Editing a nanobody against quinol monooxygenase

The target, quinol monooxygenase, has the sequence: MENVVITAVLSSKPGMEESLYKVLQKVVEPSRNEEGCMTYQLHQSLDDVGTFIFYEIWKNEEAVQSHIMSEHYKAYREQAESLIETRHVYRMKMV

The binder, a 113-residue nanobody, starts as: DVQLQASGGGSVQAGGSLRLSCVASQNIYNFIYMGWYRQVPGSQRERVALINKYATDYAGSVEGRFTISRDNAKNSIYLQMNNLKPEDSAVYYCRADGYRSYWGQGTQVTVSS

The site spans the target's helical residues from Glu61 to Glu81 and its strand residues Val4, Ile6 and Arg87 to Arg91. Numbering is sequential along each chain, with no antibody scheme. All structures here are predictions, and the verdicts on binding are computed from them rather than measured. Each step edits the best design so far, called the reference, and is compared with it.

1. What is the likely effect of I51H, in the binder's CDR2? A large predicted loss in binding. Ile51 only grazes target Met69, yet with histidine there is no reliably modelled complex. So slight a contact does not explain the result; the polar ring may disturb the nanobody's own packing.

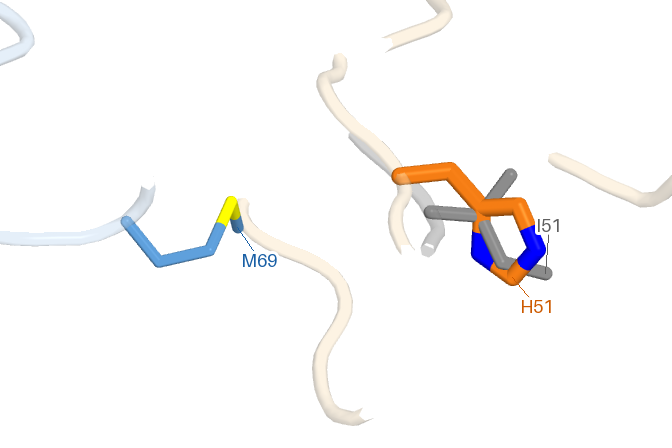
I51H near target Met69, with the old side chain gray, the new one orange and target residues blue, as in all close-ups. Here and below, any dashes link polar atoms that lie close in one sampled model; the description keeps to bonds found in a majority of the models.

2. Is Y99W, in CDR3, worth synthesizing for tighter binding? No, it is predicted to bind far worse. The binder's Tyr99 lies against target His88 and Tyr90 and makes a backbone-to-backbone hydrogen bond with Val89 between them. Tryptophan gives no dependable pose, perhaps because its double ring fits poorly along this strand.

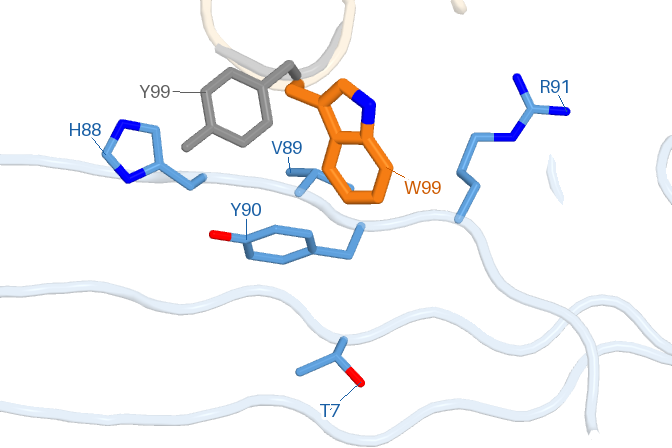
Y99W laid onto the reference pose, with target His88, Val89 and Tyr90.

3. Does the binder attach better after Y99G? No, the prediction is far weaker attachment, with no settled pose. Glycine could still offer target Val89 a backbone partner, but it has no side chain to rest on His88 and Tyr90, and probably loosens the loop too.

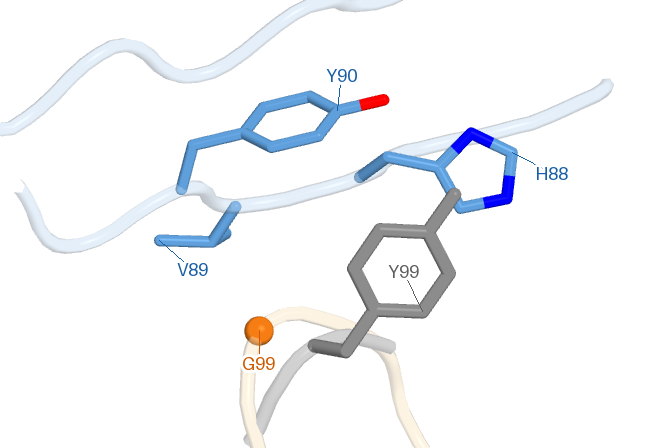
Y99G laid onto the reference pose, with target His88, Val89 and Tyr90.

4. What should I32F, I51V and Y99M do together? Predicted binding shows no real change, so the reference stays. In CDR1, Ile32 contacts target Ile68 and Arg91; phenylalanine adds Ile6, Val64 and Val89, plus a backbone hydrogen bond to Gln65. The binder's Val51 still skims target Met69, while Met99 keeps target Val89 and Tyr90 but loses His88. A gain at 32 may offset a loss at 99, though the edits are not separated.

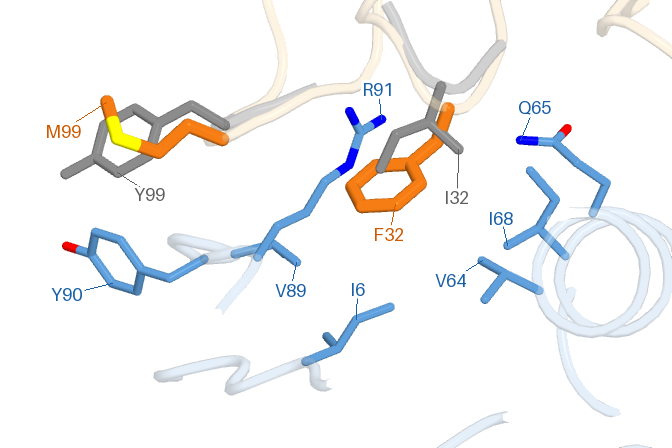
I32F and Y99M among target Ile6, Val64, Ile68, Val89 and Tyr90.

5. Is Y99D worth making? No, it is expected to bind far worse. Short, charged aspartate gives up tyrosine's strand contacts and only brushes target Arg87. The binder's Asp97 loses its salt bridge to that arginine, Ile32 leaves target Arg91, and Asn52 stops packing on target Gln65. New contacts from binder Tyr33 and Tyr37, to target Tyr73 and Glu78 respectively, do not compensate.

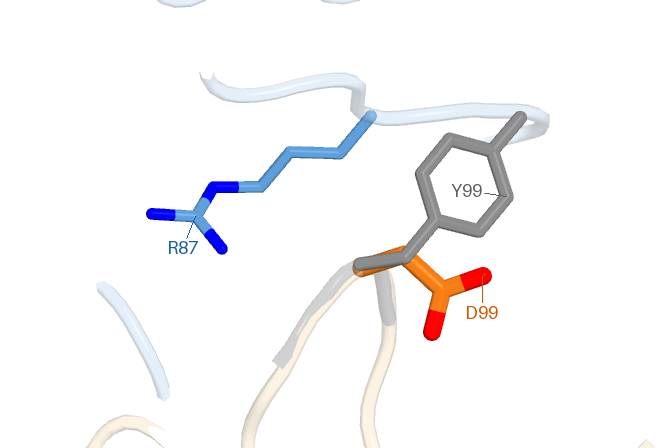
Y99D near target Arg87, with the earlier binder laid onto the new pose.

6. Does D97Y, in CDR3, improve attachment? No, modelled attachment is far weaker. The binder's Asp97 forms salt bridges with both target Arg77 and Arg87. Bulky, neutral tyrosine can form neither, which plausibly explains why no convincing complex emerges.

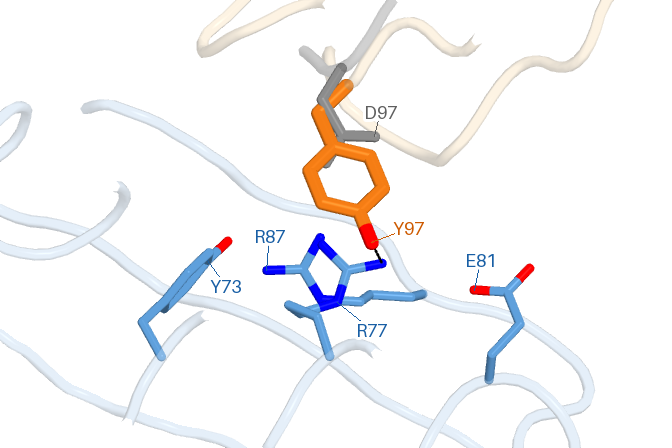
D97Y with target Tyr73, Arg77, Glu81 and Arg87.

7. What is the likely effect of combining Y29F, F31I and Y99S? A large predicted loss, with no reliable pose. The binder's Tyr29 and Phe31, in CDR1, have no consistent contact with the target. Removing the Tyr99 ring from target His88 and Tyr90 is the natural suspect, but this step cannot isolate it.

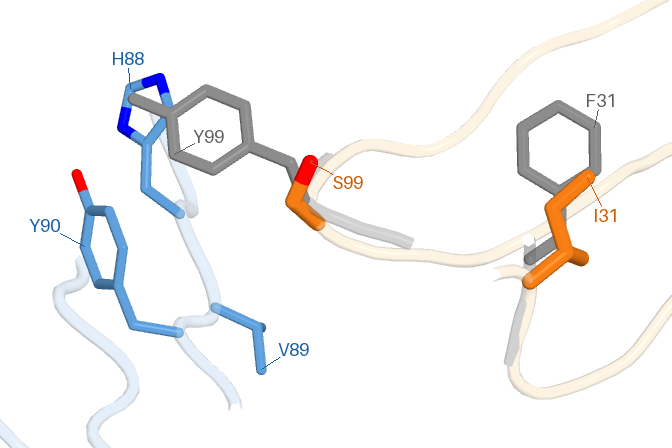
Y99S and F31I, with target His88, Val89 and Tyr90.

8. Would N52T, in CDR2, repay synthesis? Yes, it is predicted to bind better, and it becomes the reference. Threonine keeps asparagine's hydrogen bond and packing with target Gln65 but drops the contact with Met69. The binder's Asp57 now meets that methionine and is no longer close to the like charge of target Glu71. The benefit may come from this small rearrangement around a shorter side chain.

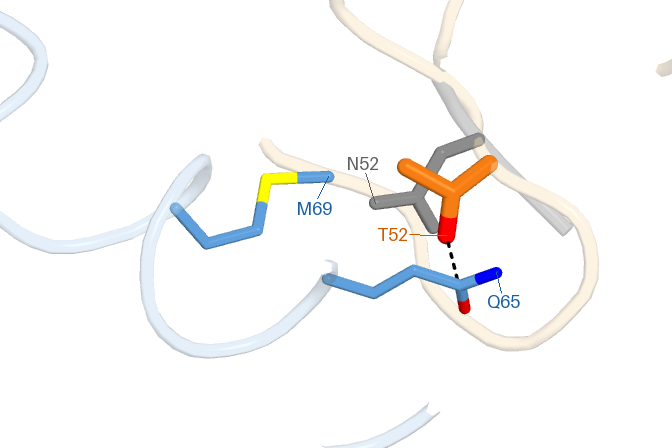
N52T beside target Gln65 and Met69.

9. Does the binder attach better after I32W? Yes, predicted attachment improves, and the edit joins N52T in the reference. Tryptophan retains isoleucine's contacts with target Ile68 and Arg91, adds Val4, Ile6, Val64 and Val89, and gains a backbone hydrogen bond to Gln65. Its broad ring appears to cover a hydrophobic patch between helix and strands that isoleucine only partly reaches, as phenylalanine began to do in step 4.

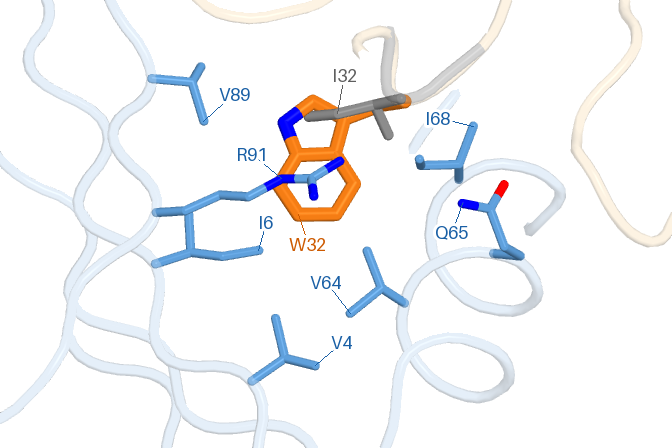
I32W among target Val4, Ile6, Val64, Ile68, Val89 and Arg91.

10. What should Y29T do? Likely no real change in predicted binding, and the edit is not kept. Neither tyrosine nor threonine at this CDR1 position touches the target consistently. The binder's Tyr99 picks up a hydrogen bond to target Tyr90, without evident benefit.

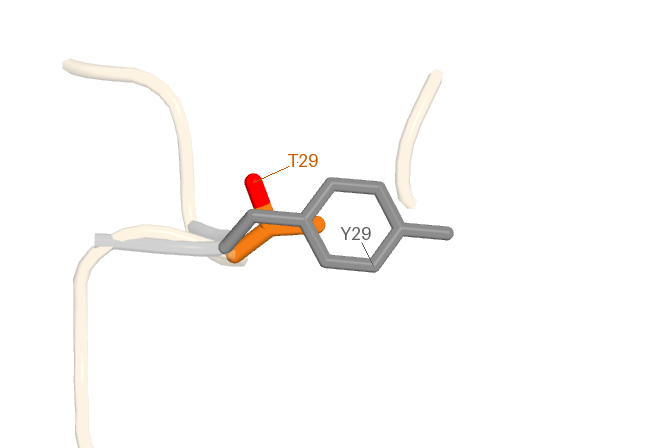
Y29T, with no target residue near enough to draw.

11. Is a variant with L50A, Y99G and S101Y worth synthesizing? No, it is predicted to bind far worse and finds no dependable pose. The edits shorten Leu50, which rests on target Met69, remove the Tyr99 ring, and replace Ser101, which hydrogen bonds to target Arg77. Y99G was very costly alone in step 3, so little can be inferred about the other two.

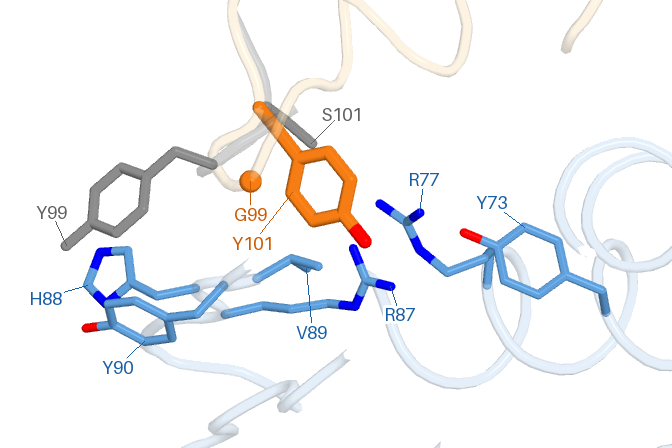
Y99G and S101Y laid onto the reference pose, with target Arg77, His88 and Tyr90.

12. Does L50T, in CDR2, strengthen attachment? No, computed attachment is far weaker, and the complex becomes uncertain. The binder's Leu50 gives target Met69 a nonpolar partner. Threonine is shorter and partly polar, so it probably cannot make the same hydrophobic contact.

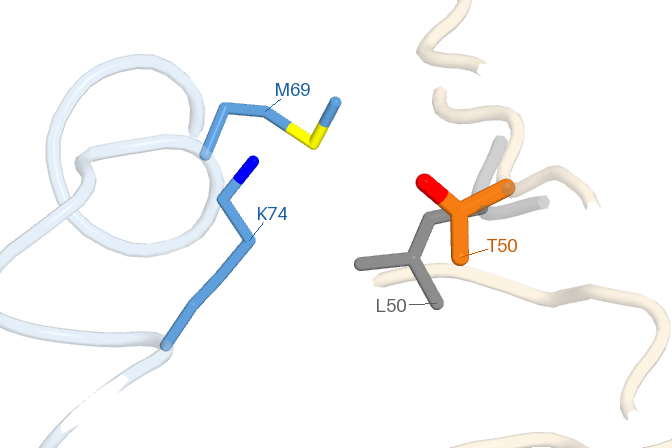
L50T near target Met69 and Lys74.

13. What is the likely effect of F31P, R95P and Y99L together? A large predicted loss, with no trustworthy pose. The binder's Phe31 has no lasting target contact, and its Arg95, in CDR3, sits near the like charge of target Arg77. Proline removes that charge, but two prolines may distort the backbone, and leucine replaces the ring lying on target His88 and Tyr90. Any of these could be responsible.

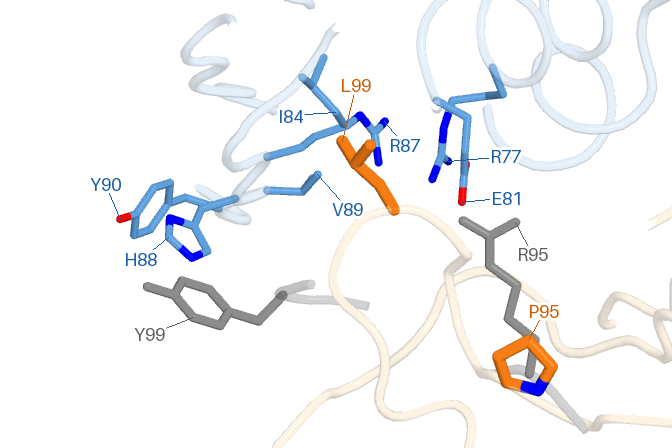
Y99L and R95P laid onto the reference pose, with target Arg77, His88 and Tyr90.

14. Is D97G worth making for tighter binding? No, it is expected to bind far worse, and no clear pose appears. Glycine removes the salt bridges to target Arg77 and Arg87 without adding bulk. Taken with step 6, this suggests that the negative charge is what matters.

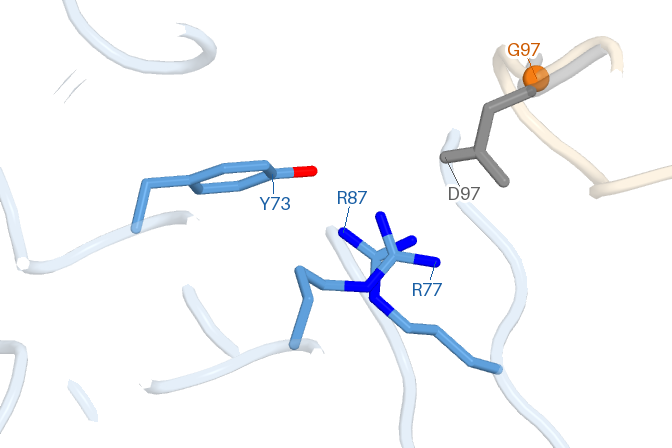
D97G laid onto the reference pose, with target Tyr73, Arg77 and Arg87.

15. Does the binder attach better with T52G, R95N and D97E? Yes, predicted attachment improves, and all three enter the reference. Glu97 keeps both salt bridges to target Arg77 and Arg87, while Asn95, with no regular target contact, removes a positive charge from beside Arg77. Gly52 loses threonine's hydrogen bond to target Gln65, but the backbone of binder Ala55 gains one. The binder's Tyr99 adds a hydrogen bond to target Tyr90, and its Asp57 leaves target Met69. Reduced repulsion and a resettled CDR2 are both plausible causes, and no single edit can be credited.

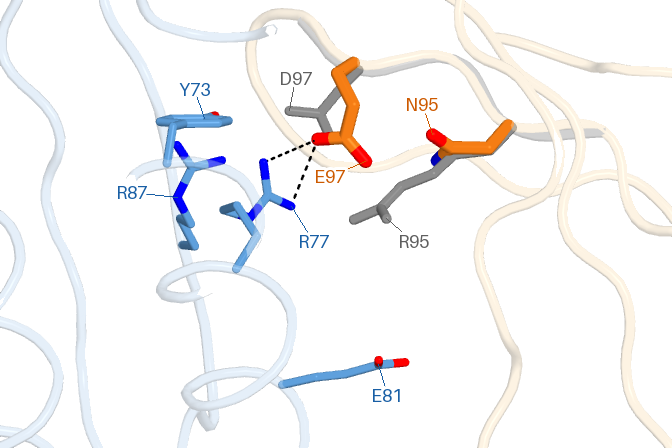
D97E and R95N near target Tyr73, Arg77, Glu81 and Arg87.

16. What should Y99S do on its own? It brings a large predicted loss. Serine keeps the backbone hydrogen bond with target Val89 but loses the packing on His88 and Tyr90 and the hydrogen bond to Tyr90. The binder's Trp32 also slips off target Val4, Ile6 and Val64. The backbone bond seems insufficient without a side chain that steadies the binder against the strand.

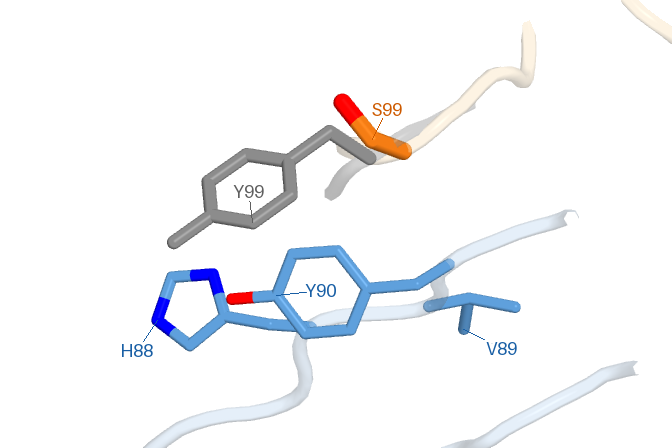
Y99S beside target His88, Val89 and Tyr90.

17. Is D57W, in CDR2, worth synthesizing? No, it is predicted to bind worse. Tryptophan trades aspartate's salt bridge with target Lys74 for simple packing. The binder's Arg47 gains a hydrogen bond to that lysine's backbone, but Trp32 loses target Val4 and Ala55 loses its bond to target Gln65. Charge pairing appears to suit this spot better than bulk.

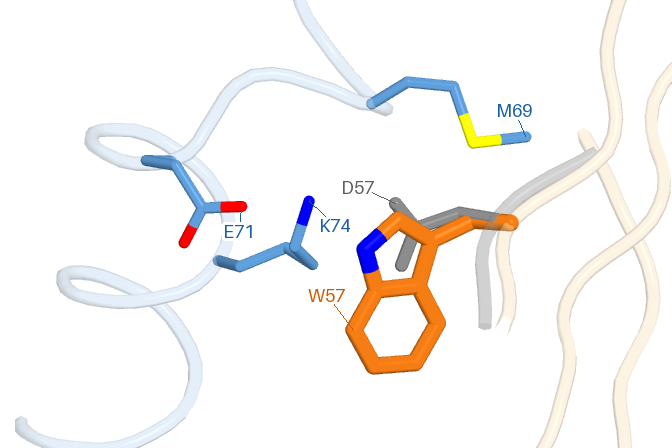
D57W near target Met69, Glu71 and Lys74.

The best design is that of step 15, which differs from the start by I32W, N52G, R95N and D97E. It is predicted to bind far better than the starting nanobody, with a confidently modelled interface.

Its sequence is: DVQLQASGGGSVQAGGSLRLSCVASQNIYNFWYMGWYRQVPGSQRERVALIGKYATDYAGSVEGRFTISRDNAKNSIYLQMNNLKPEDSAVYYCNAEGYRSYWGQGTQVTVSS

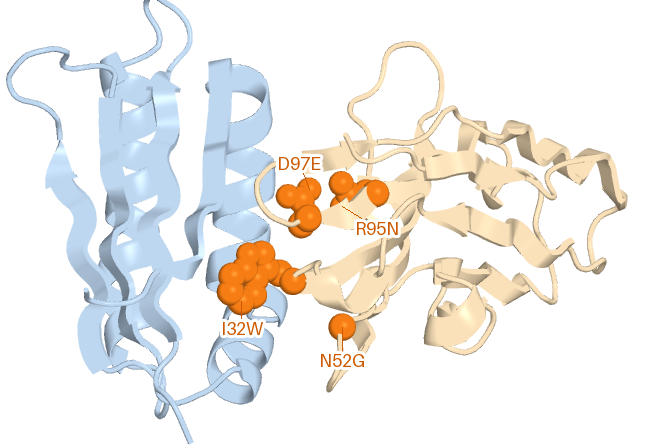
The final complex, with the target pale blue, the binder pale orange and the changed side chains as orange spheres.

Against this target, the predictions favor a large aromatic at binder position 32, ideally tryptophan, covering target Val4, Ile6, Val64 and Arg91. They favor tyrosine at 99, bonded through its backbone to target Val89 and lying on His88 and Tyr90. Methionine is the only replacement tolerated there, and only alongside other edits. They also favor an acid at 97 for target Arg77 and Arg87, aspartate at 57 for target Lys74, and leucine at 50 for target Met69.

A small residue at binder position 52 and a neutral one at 95 fit the best model, though Gly52 and Asn95 are tested only together with Glu97. In that model, the backbone of binder residues 53 to 55 holds target Gln65, and binder Arg45, Arg47 and Lys53 pair with target Glu81, Glu78 and Glu61 respectively. Binder position 29 appears to matter little. The predictions argue against removing the acids at 57 or 97, shortening Leu50, placing histidine at 51, or replacing Tyr99 with a small residue, aspartate or tryptophan.